Substitutions in a minibinder against adenylate kinase

The target, adenylate kinase from Bacteroidota: MLNIILFGPPGAGKGTQSEKIIDRYNLTHIATGDLFRKHLGEGTELGNLAQKYMDAGNLVPDEVVIGMVDEKLKENKNNNGYIFDGFPRTVTQAKALDALLEEKGQPIAGMIALDVPEEELKKRIKERGKTSGRSDDQDDKKIENRIKVYQEETMPVAKYYDSQGKFVKVKGVGTINDIFENICSEIEKLKR

The starting binder, 63 residues long: SSRLAELERERAALFARRDRLIAQLFANPGGDRDLDDEIISGIQRTEMATPENQRQYDEEAAQ

Predicted structure:
Amino acid sequence: MLNIILFGPPGAGKGTQSEKIIDRYNLTHIATGDLFRKHLGEGTELGNLAQKYMDAGNLVPDEVVIGMVDEKLKENKNNNGYIFDGFPRTVTQAKALDALLEEKGQPIAGMIALDVPEEELKKRIKERGKTSGRSDDQDDKKIENRIKVYQEETMPVAKYYDSQGKFVKVKGVGTINDIFENICSEIEKLKR
Amino acid sequence: SSRLAELERERAALFARRDRLIAQLFANPGGDRDLDDEIISGIQRTEMATPENQRQYDEEAAQ
Repeated sequence: MLNIILFGPPGAGKGTQSEKIIDRYNLTHIATGDLFRKHLGEGTELGNLAQKYMDAGNLVPDEVVIGMVDEKLKENKNNNGYIFDGFPRTVTQAKALDALLEEKGQPIAGMIALDVPEEELKKRIKERGKTSGRSDDQDDKKIENRIKVYQEETMPVAKYYDSQGKFVKVKGVGTINDIFENICSEIEKLKR
Repeated sequence: SSRLAELERERAALFARRDRLIAQLFANPGGDRDLDDEIISGIQRTEMATPENQRQYDEEAAQ
């Protein structure tokens, strides 16, 4: 079983790389956005619980998001593990994920962060903005803030996994296939 | 006090932002992973700010 976390700033191409990694390693994709759409949209028990907190003007506890992940992990699939996308986003969530996977004897192999210079990210985001129509893809200050938010959010989780020898940065510049092969090289190191 | 009113406005703004982000999640079909990541990040940041806002409100109200 191969369980990895993939992070990348906006414009890094994380989605493209995720698809290639899933296909190469036969992984199941766990994406927080998909979980939220499913549970809230379908009115599952966890979705209704989250909605109840939101309607009351209260926090949605980490336990609700962790529960959504746990339910996804319990689904039987013909796969060789999981790729986590958009989760964990806090150290609390990272510890809970580790506890869930330890119960299954299937710990996280590592957290991989795509490393792309800010100027390259701005270039890629602006090119995307020509077709996406998003106003925040065309404003330098908004782009810079989105990258800053990513960095601030990623740092604590990265330090948590780095303290376990489970964090690597991968150069996110080059062709799609060059970047993919770099990621695969680091995955093979993390499996040892 | 005006400080309590400020803290109440901040809390209302945090929850209004969360609600808008959830609406955005449903307005954008799956497949845009950067957008999803940014929406989820925004929701989490509003939720992480709320306990500190509540703590400050409780301290101010106790004076």

The site includes the target's glycine-rich loop around Lys14, a helical stretch from Thr32 to Gly41, the segment from Met54 to Leu59, and arginines such as Arg89 and Arg146. The binder meets it with two helices. All structures and outcomes here come from computational predictions assessed at the interface, not from measurements.

1. Q: Phe15, in the binder's first helix, rests against target Gly57 and Asn58. What does p.Phe15Leu do?

A: Predicted binding is about the same, and the starting design stays. Leu15 keeps the contact with target Gly57 but loses Asn58, suggesting that the aromatic ring adds little in this setting.

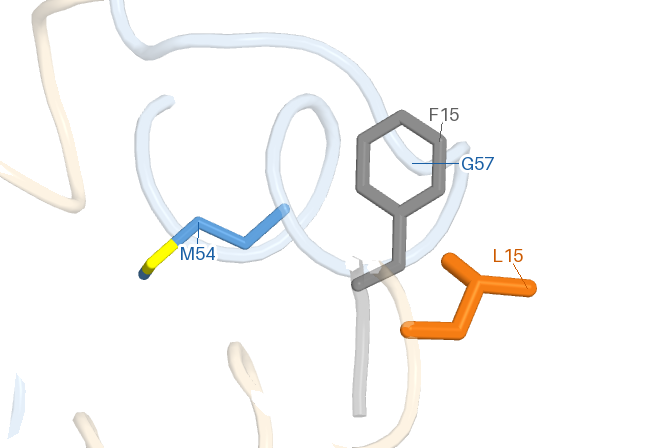
Close-up of p.Phe15Leu with the old binder laid onto the new pose, showing the old side chain in gray, the new one in orange, and target Met54 and Gly57 in blue. The close-ups each come from a single predicted structure, whose polar contacts are dashed; only those that persist from model to model count as bonds in the text.

2. Q: What if p.Phe15Ser replaces that ring beside target Gly57 and Asn58 with a small polar group?

A: The variant is predicted to bind about as tightly as the start and is not kept. Ser15 has no stable partner. Binder Asp32 gains a salt bridge to target Arg134, which may offset the loss.

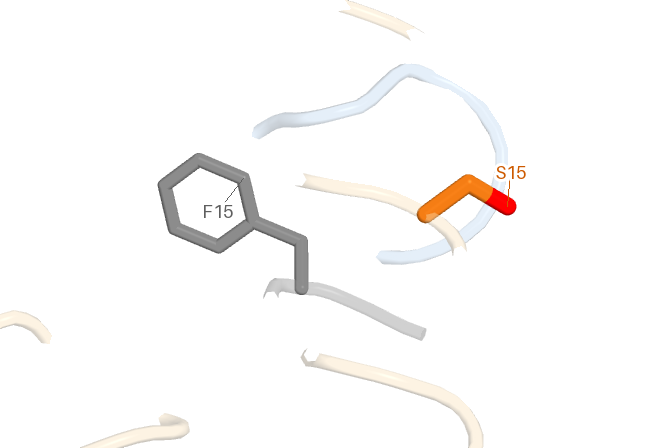
Close-up of p.Phe15Ser, the old binder laid onto the new pose, with no target residue near enough to draw.

3. Q: How does a longer polar side chain, p.Phe15Gln, compare with the ring's contact with target Gly57 and Asn58?

A: Predicted binding is again level, so Phe15 remains. The binder shifts, and Gln15 only grazes target Asp55. Position 15 appears tolerant in the starting design.

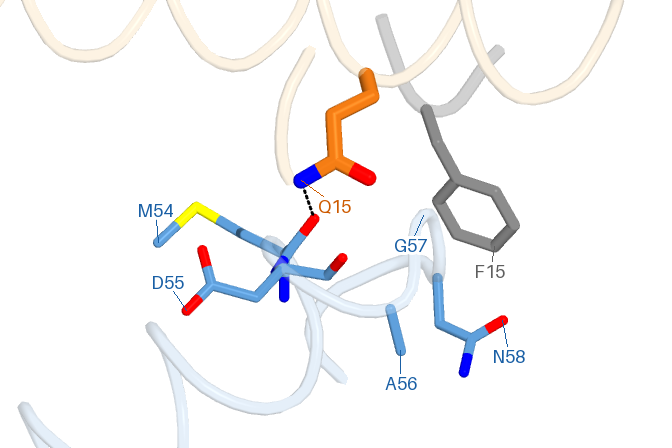
Close-up of p.Phe15Gln with target Met54 through Asn58.

4. Q: Asp36, in the binder's second helix, forms a salt bridge with target Arg37 but lies near the like-charged target Asp34. What follows from p.Asp36Ala?

A: This variant is predicted to bind more weakly and is set aside. It cannot be placed reliably on the target. The salt bridge is probably worth more than relief from the nearby repulsion.

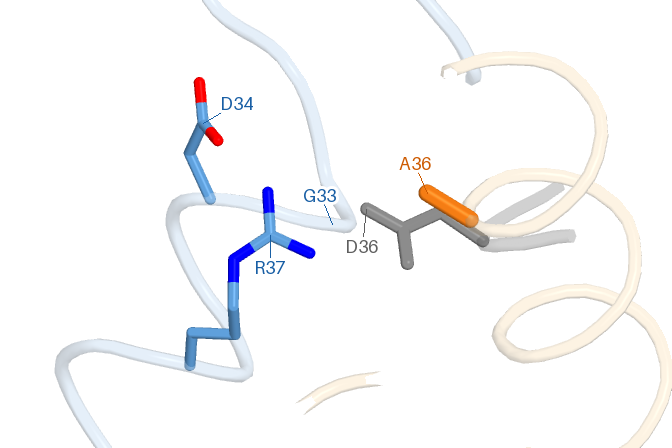
Close-up of p.Asp36Ala with target Gly33, Asp34 and Arg37.

5. Q: Binder Leu35 just brushes target Arg134. What is the effect of p.Leu35Val?

A: The binder is predicted to bind more weakly, so Leu35 stays. The new pose is uncertain, and so light a contact hardly explains the result. Valine branches close to the backbone and may destabilize the helix.

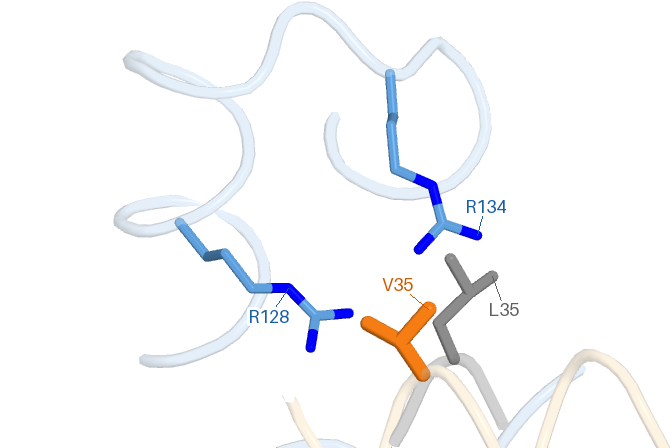
Close-up of p.Leu35Val with target Arg128 and Arg134.

6. Q: Binder Leu25 lies against target Phe36 and Arg37, and its backbone hydrogen-bonds to that arginine. How does p.Leu25Ala fare?

A: Weaker binding is predicted, and leucine is retained. No dependable pose emerges. Alanine can still offer a backbone hydrogen bond, so lost nonpolar bulk is the likelier cause.

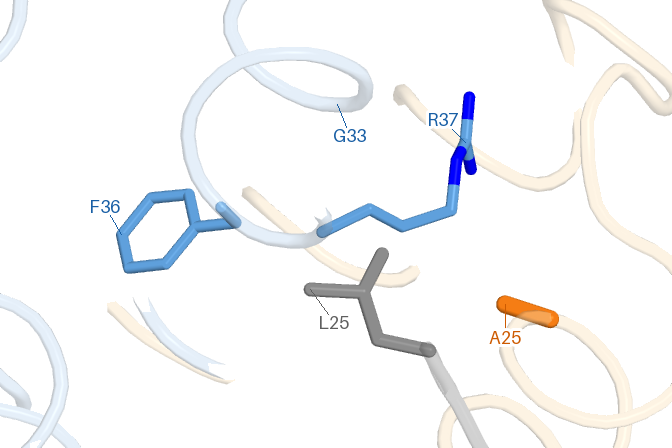
Close-up of p.Leu25Ala with target Gly33, Phe36 and Arg37.

7. Q: Binder Arg33 touches target Gly15 and His29 and pairs with target Asp34, close to the target's positive Arg37. What happens with p.Arg33His?

A: Predicted binding hardly moves, and the start remains the best design so far. His33 contacts target His29 and Ala31 and hydrogen-bonds to target Asp34. Giving up a salt bridge while escaping a repulsion may be an even trade.

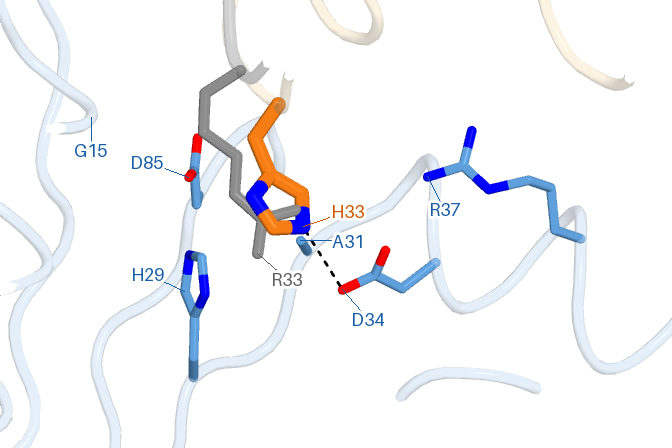
Close-up of p.Arg33His with target residues including His29, Ala31, Asp34 and Arg37.

8. Q: Binder Ile40 sits against target Thr32, Gly33, Phe36 and Arg89. What comes of p.Ile40Met?

A: The variant is predicted to bind more tightly and becomes the best design so far. Met40 keeps target Thr32, Gly33 and Phe36 but leaves Arg89, while binder Asp34 gains a hydrogen bond to the backbone of target Gly15. Methionine adds no partner of its own, but its flexible, unbranched chain may fit this surface more easily.

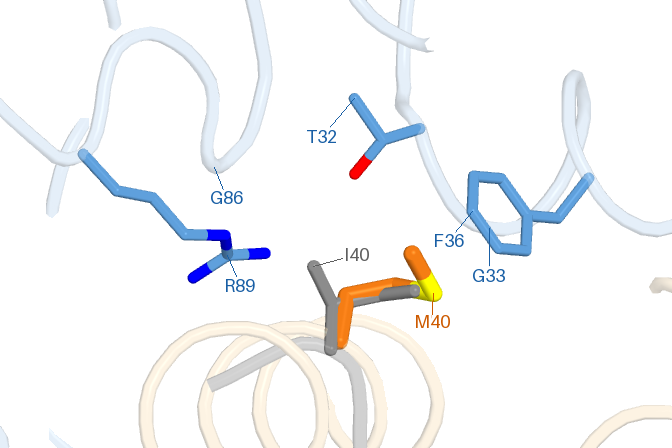
Close-up of p.Ile40Met with target Thr32, Gly33, Phe36, Gly86 and Arg89.

9. Q: Binder Met40 now meets target Thr32, Gly33 and Phe36, and binder Arg45 leans on target Val149. What does p.Met40Glu/p.Arg45Asn do?

A: The pair is predicted to bind far more weakly and is dropped. Its placement is unreliable. Burying a charge where methionine sat could be costly, as could shortening residue 45, but the effects cannot be separated.

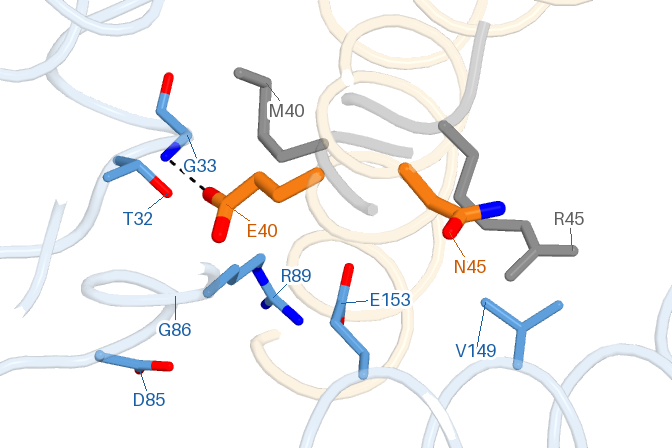
Close-up of p.Met40Glu/p.Arg45Asn with target residues including Thr32, Asp85, Arg89 and Val149.

10. Q: Arg18, in the binder's first helix, touches target Met54 and hydrogen-bonds to the backbone of target Asn58. How does p.Arg18Leu compare?

A: Tighter binding is predicted, and Leu18 is carried forward with Met40. Leucine keeps the contact with target Met54 without the hydrogen bond, and the pose shifts, bringing binder Leu14 to target Gly57. A nonpolar side chain probably suits the target's methionine better than a charged one.

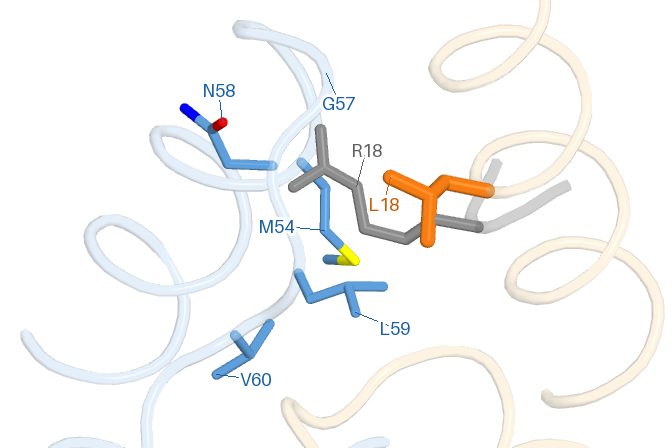
Close-up of p.Arg18Leu with target Met54 and Gly57 through Val60.

11. Q: Pro29, in the binder's loop, skims target Arg37, and Glu47, in its second helix, contacts target Thr90. What results from p.Pro29Glu/p.Glu47Leu?

A: This design is predicted to bind more tightly, and both substitutions are kept. In a shifted pose, Glu29 lies along target Arg37, while Leu47 nestles against target Met54, Gly57, Asn58 and Leu59. Covering that nonpolar patch and placing an acid near arginine are both plausible benefits, though neither is tested alone.

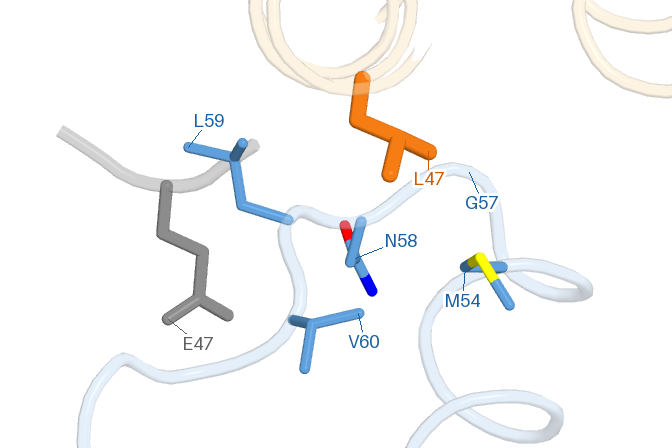
Close-up of p.Glu47Leu, the old binder laid onto the new pose, with target Met54 and Gly57 through Val60.

12. Q: Binder Asp36 still pairs with target Arg37 near target Asp34. What if p.Asp36Lys reverses its charge?

A: Far weaker binding is predicted, so Asp36 stays. There is no trustworthy pose to inspect. Lysine could in principle pair with target Asp34, but this result and the alanine variant both suggest that complementing target Arg37 matters more.

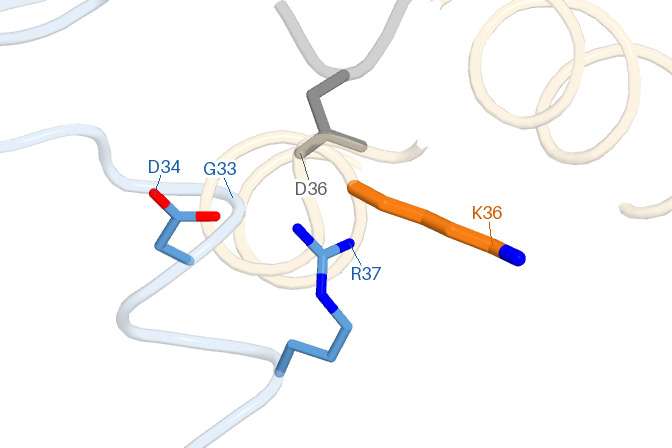
Close-up of p.Asp36Lys, laid onto the earlier design's pose, with target Gly33, Asp34 and Arg37.

13. Q: In the best design so far, Phe15 rests on target Ala56 and Gly57. What does p.Phe15Ile change?

A: The variant is predicted to bind more weakly and is not kept. Ile15 makes no lasting contact, and binder Leu47 loses target Gly57 and Asn58. Since leucine, serine and glutamine are tolerated in the starting design, the ring may matter more once Leu47 is present, or isoleucine's branched shape may fit poorly.

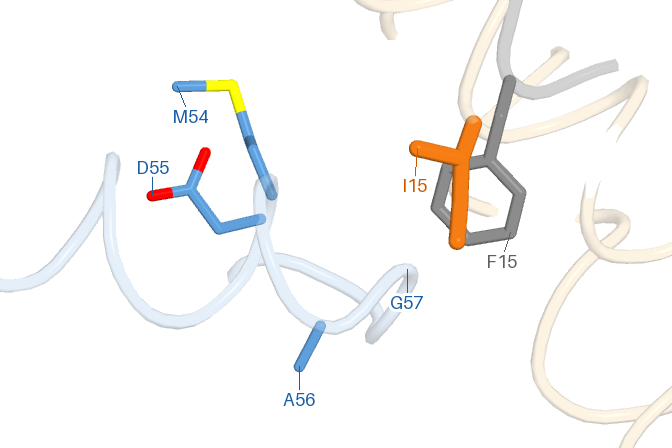
Close-up of p.Phe15Ile with target Met54 through Gly57.

14. Q: Pro51, in the binder's second helix, makes only glancing contact with target Gly57 and Asn58. How does p.Pro51Glu fare?

A: It is predicted to bind far more tightly and becomes the best design so far. Glu51 lies against target Asn58 and Leu59 and hydrogen-bonds to the backbone of Leu59. That bond may anchor the binder to the loop, and removing proline may also steady the helix.

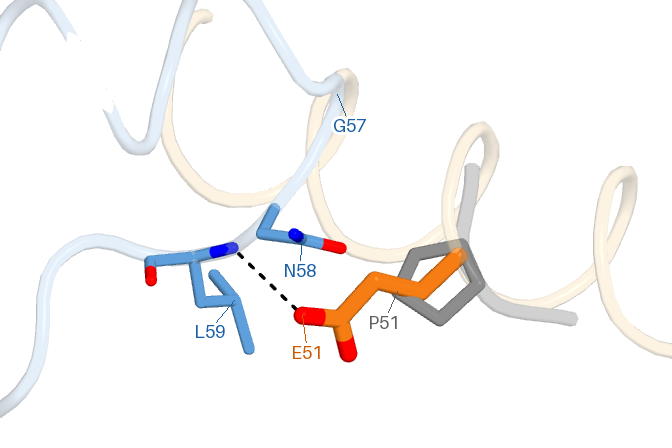
Close-up of p.Pro51Glu with target Gly57, Asn58 and Leu59.

15. Q: Binder Ile43 scarcely reaches target Met54, and binder Thr50 sits on target Gly57. What is the effect of p.Ile43Gln/p.Thr50Asn?

A: Predicted binding is much weaker, and neither substitution is kept. The pose is unresolved. Added polarity near target Met54, or asparagine's poor fit to helices, might contribute, but neither substitution can be singled out.

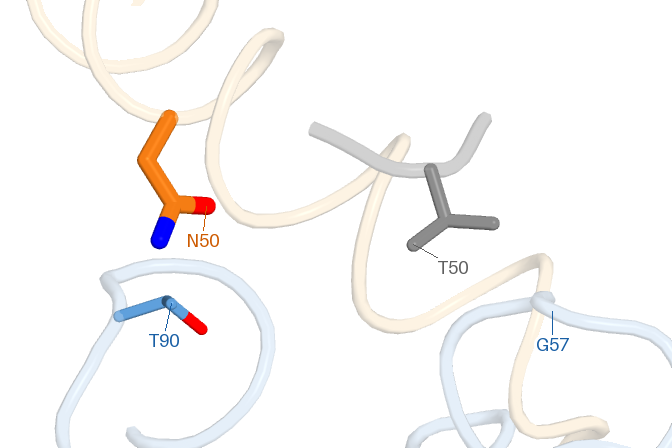
Close-up of p.Thr50Asn, laid onto the earlier design's pose, with target Gly57 and Thr90.

16. Q: Binder Asp37 forms salt bridges with target Lys14 and Arg89 near target Asp85, and its backbone hydrogen-bonds to Arg89. What follows from p.Asp37Leu?

A: The binder is predicted to bind far more weakly, so Asp37 remains. The variant cannot be positioned with confidence. Leucine probably leaves the target's positive groups without a countercharge inside the interface.

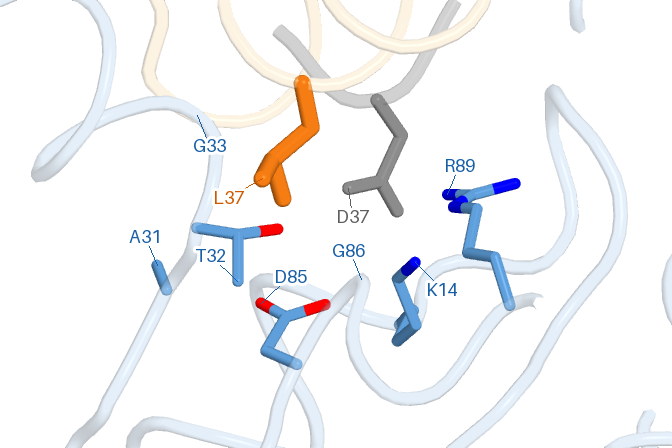
Close-up of p.Asp37Leu with target residues including Lys14, Asp85 and Arg89.

17. Q: Binder Gln44 lightly brushes target Leu59, Arg89 and Thr90. What happens with p.Gln44Ile?

A: Predicted binding is essentially unchanged, and Gln44 stays. Ile44 rests against target Arg89. Binder Glu38 gains a salt bridge to target Arg128 while binder Asp37 loses its bridge to target Lys14, changes that may cancel.

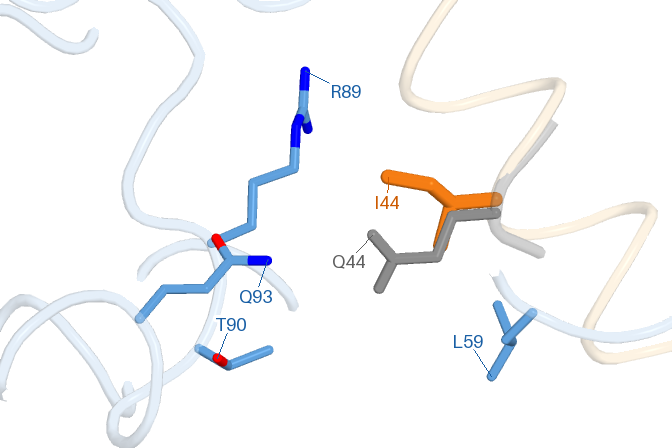
Close-up of p.Gln44Ile with target Leu59, Arg89, Thr90 and Gln93.

The best design overall comes from trial 14. It carries p.Arg18Leu/p.Pro29Glu/p.Ile40Met/p.Glu47Leu/p.Pro51Glu, has a confidently modelled interface, and is predicted to bind far more tightly than the start.

Its sequence: SSRLAELERERAALFARLDRLIAQLFANEGGDRDLDDEIMSGIQRTLMATEENQRQYDEEAAQ

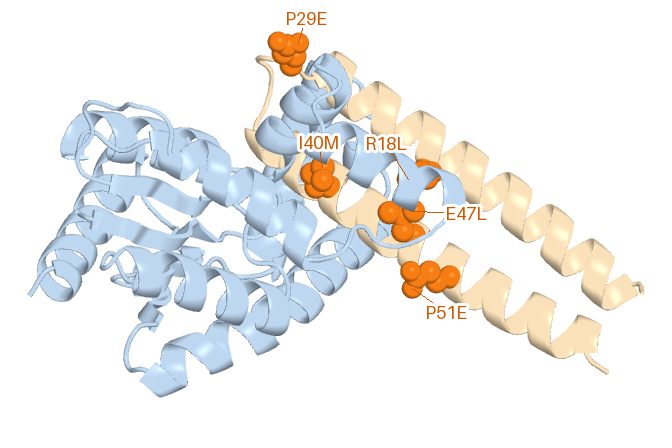
The whole final complex, with the target pale blue, the binder pale orange, and side chains that differ from the start as orange spheres.

What does this target want from a binder? The predictions favor acidic side chains facing its positive residues, above all binder Asp36 against target Arg37 and binder Asp37 against target Lys14 and Arg89. Binder Asp34 and Glu38 extend this network in the model, though neither is varied.

They also favor substantial nonpolar side chains: binder Leu25 and Met40 along the target helix around Gly33, and binder Leu18 beside target Met54. Binder Leu47, on target Met54 and Leu59, is supported only together with binder Glu29. At binder position 51, a helix-compatible glutamate that reaches the backbone of target Leu59 is strongly preferred to proline.

Binder positions 33 and 44 tolerate the alternatives tried, while Phe15 is best retained in the later design. The predictions argue against removing the negative charge at binder position 36 or 37, shrinking Leu25, placing valine at 35, or making the paired polar substitutions tried at 40 and 45 or at 43 and 50.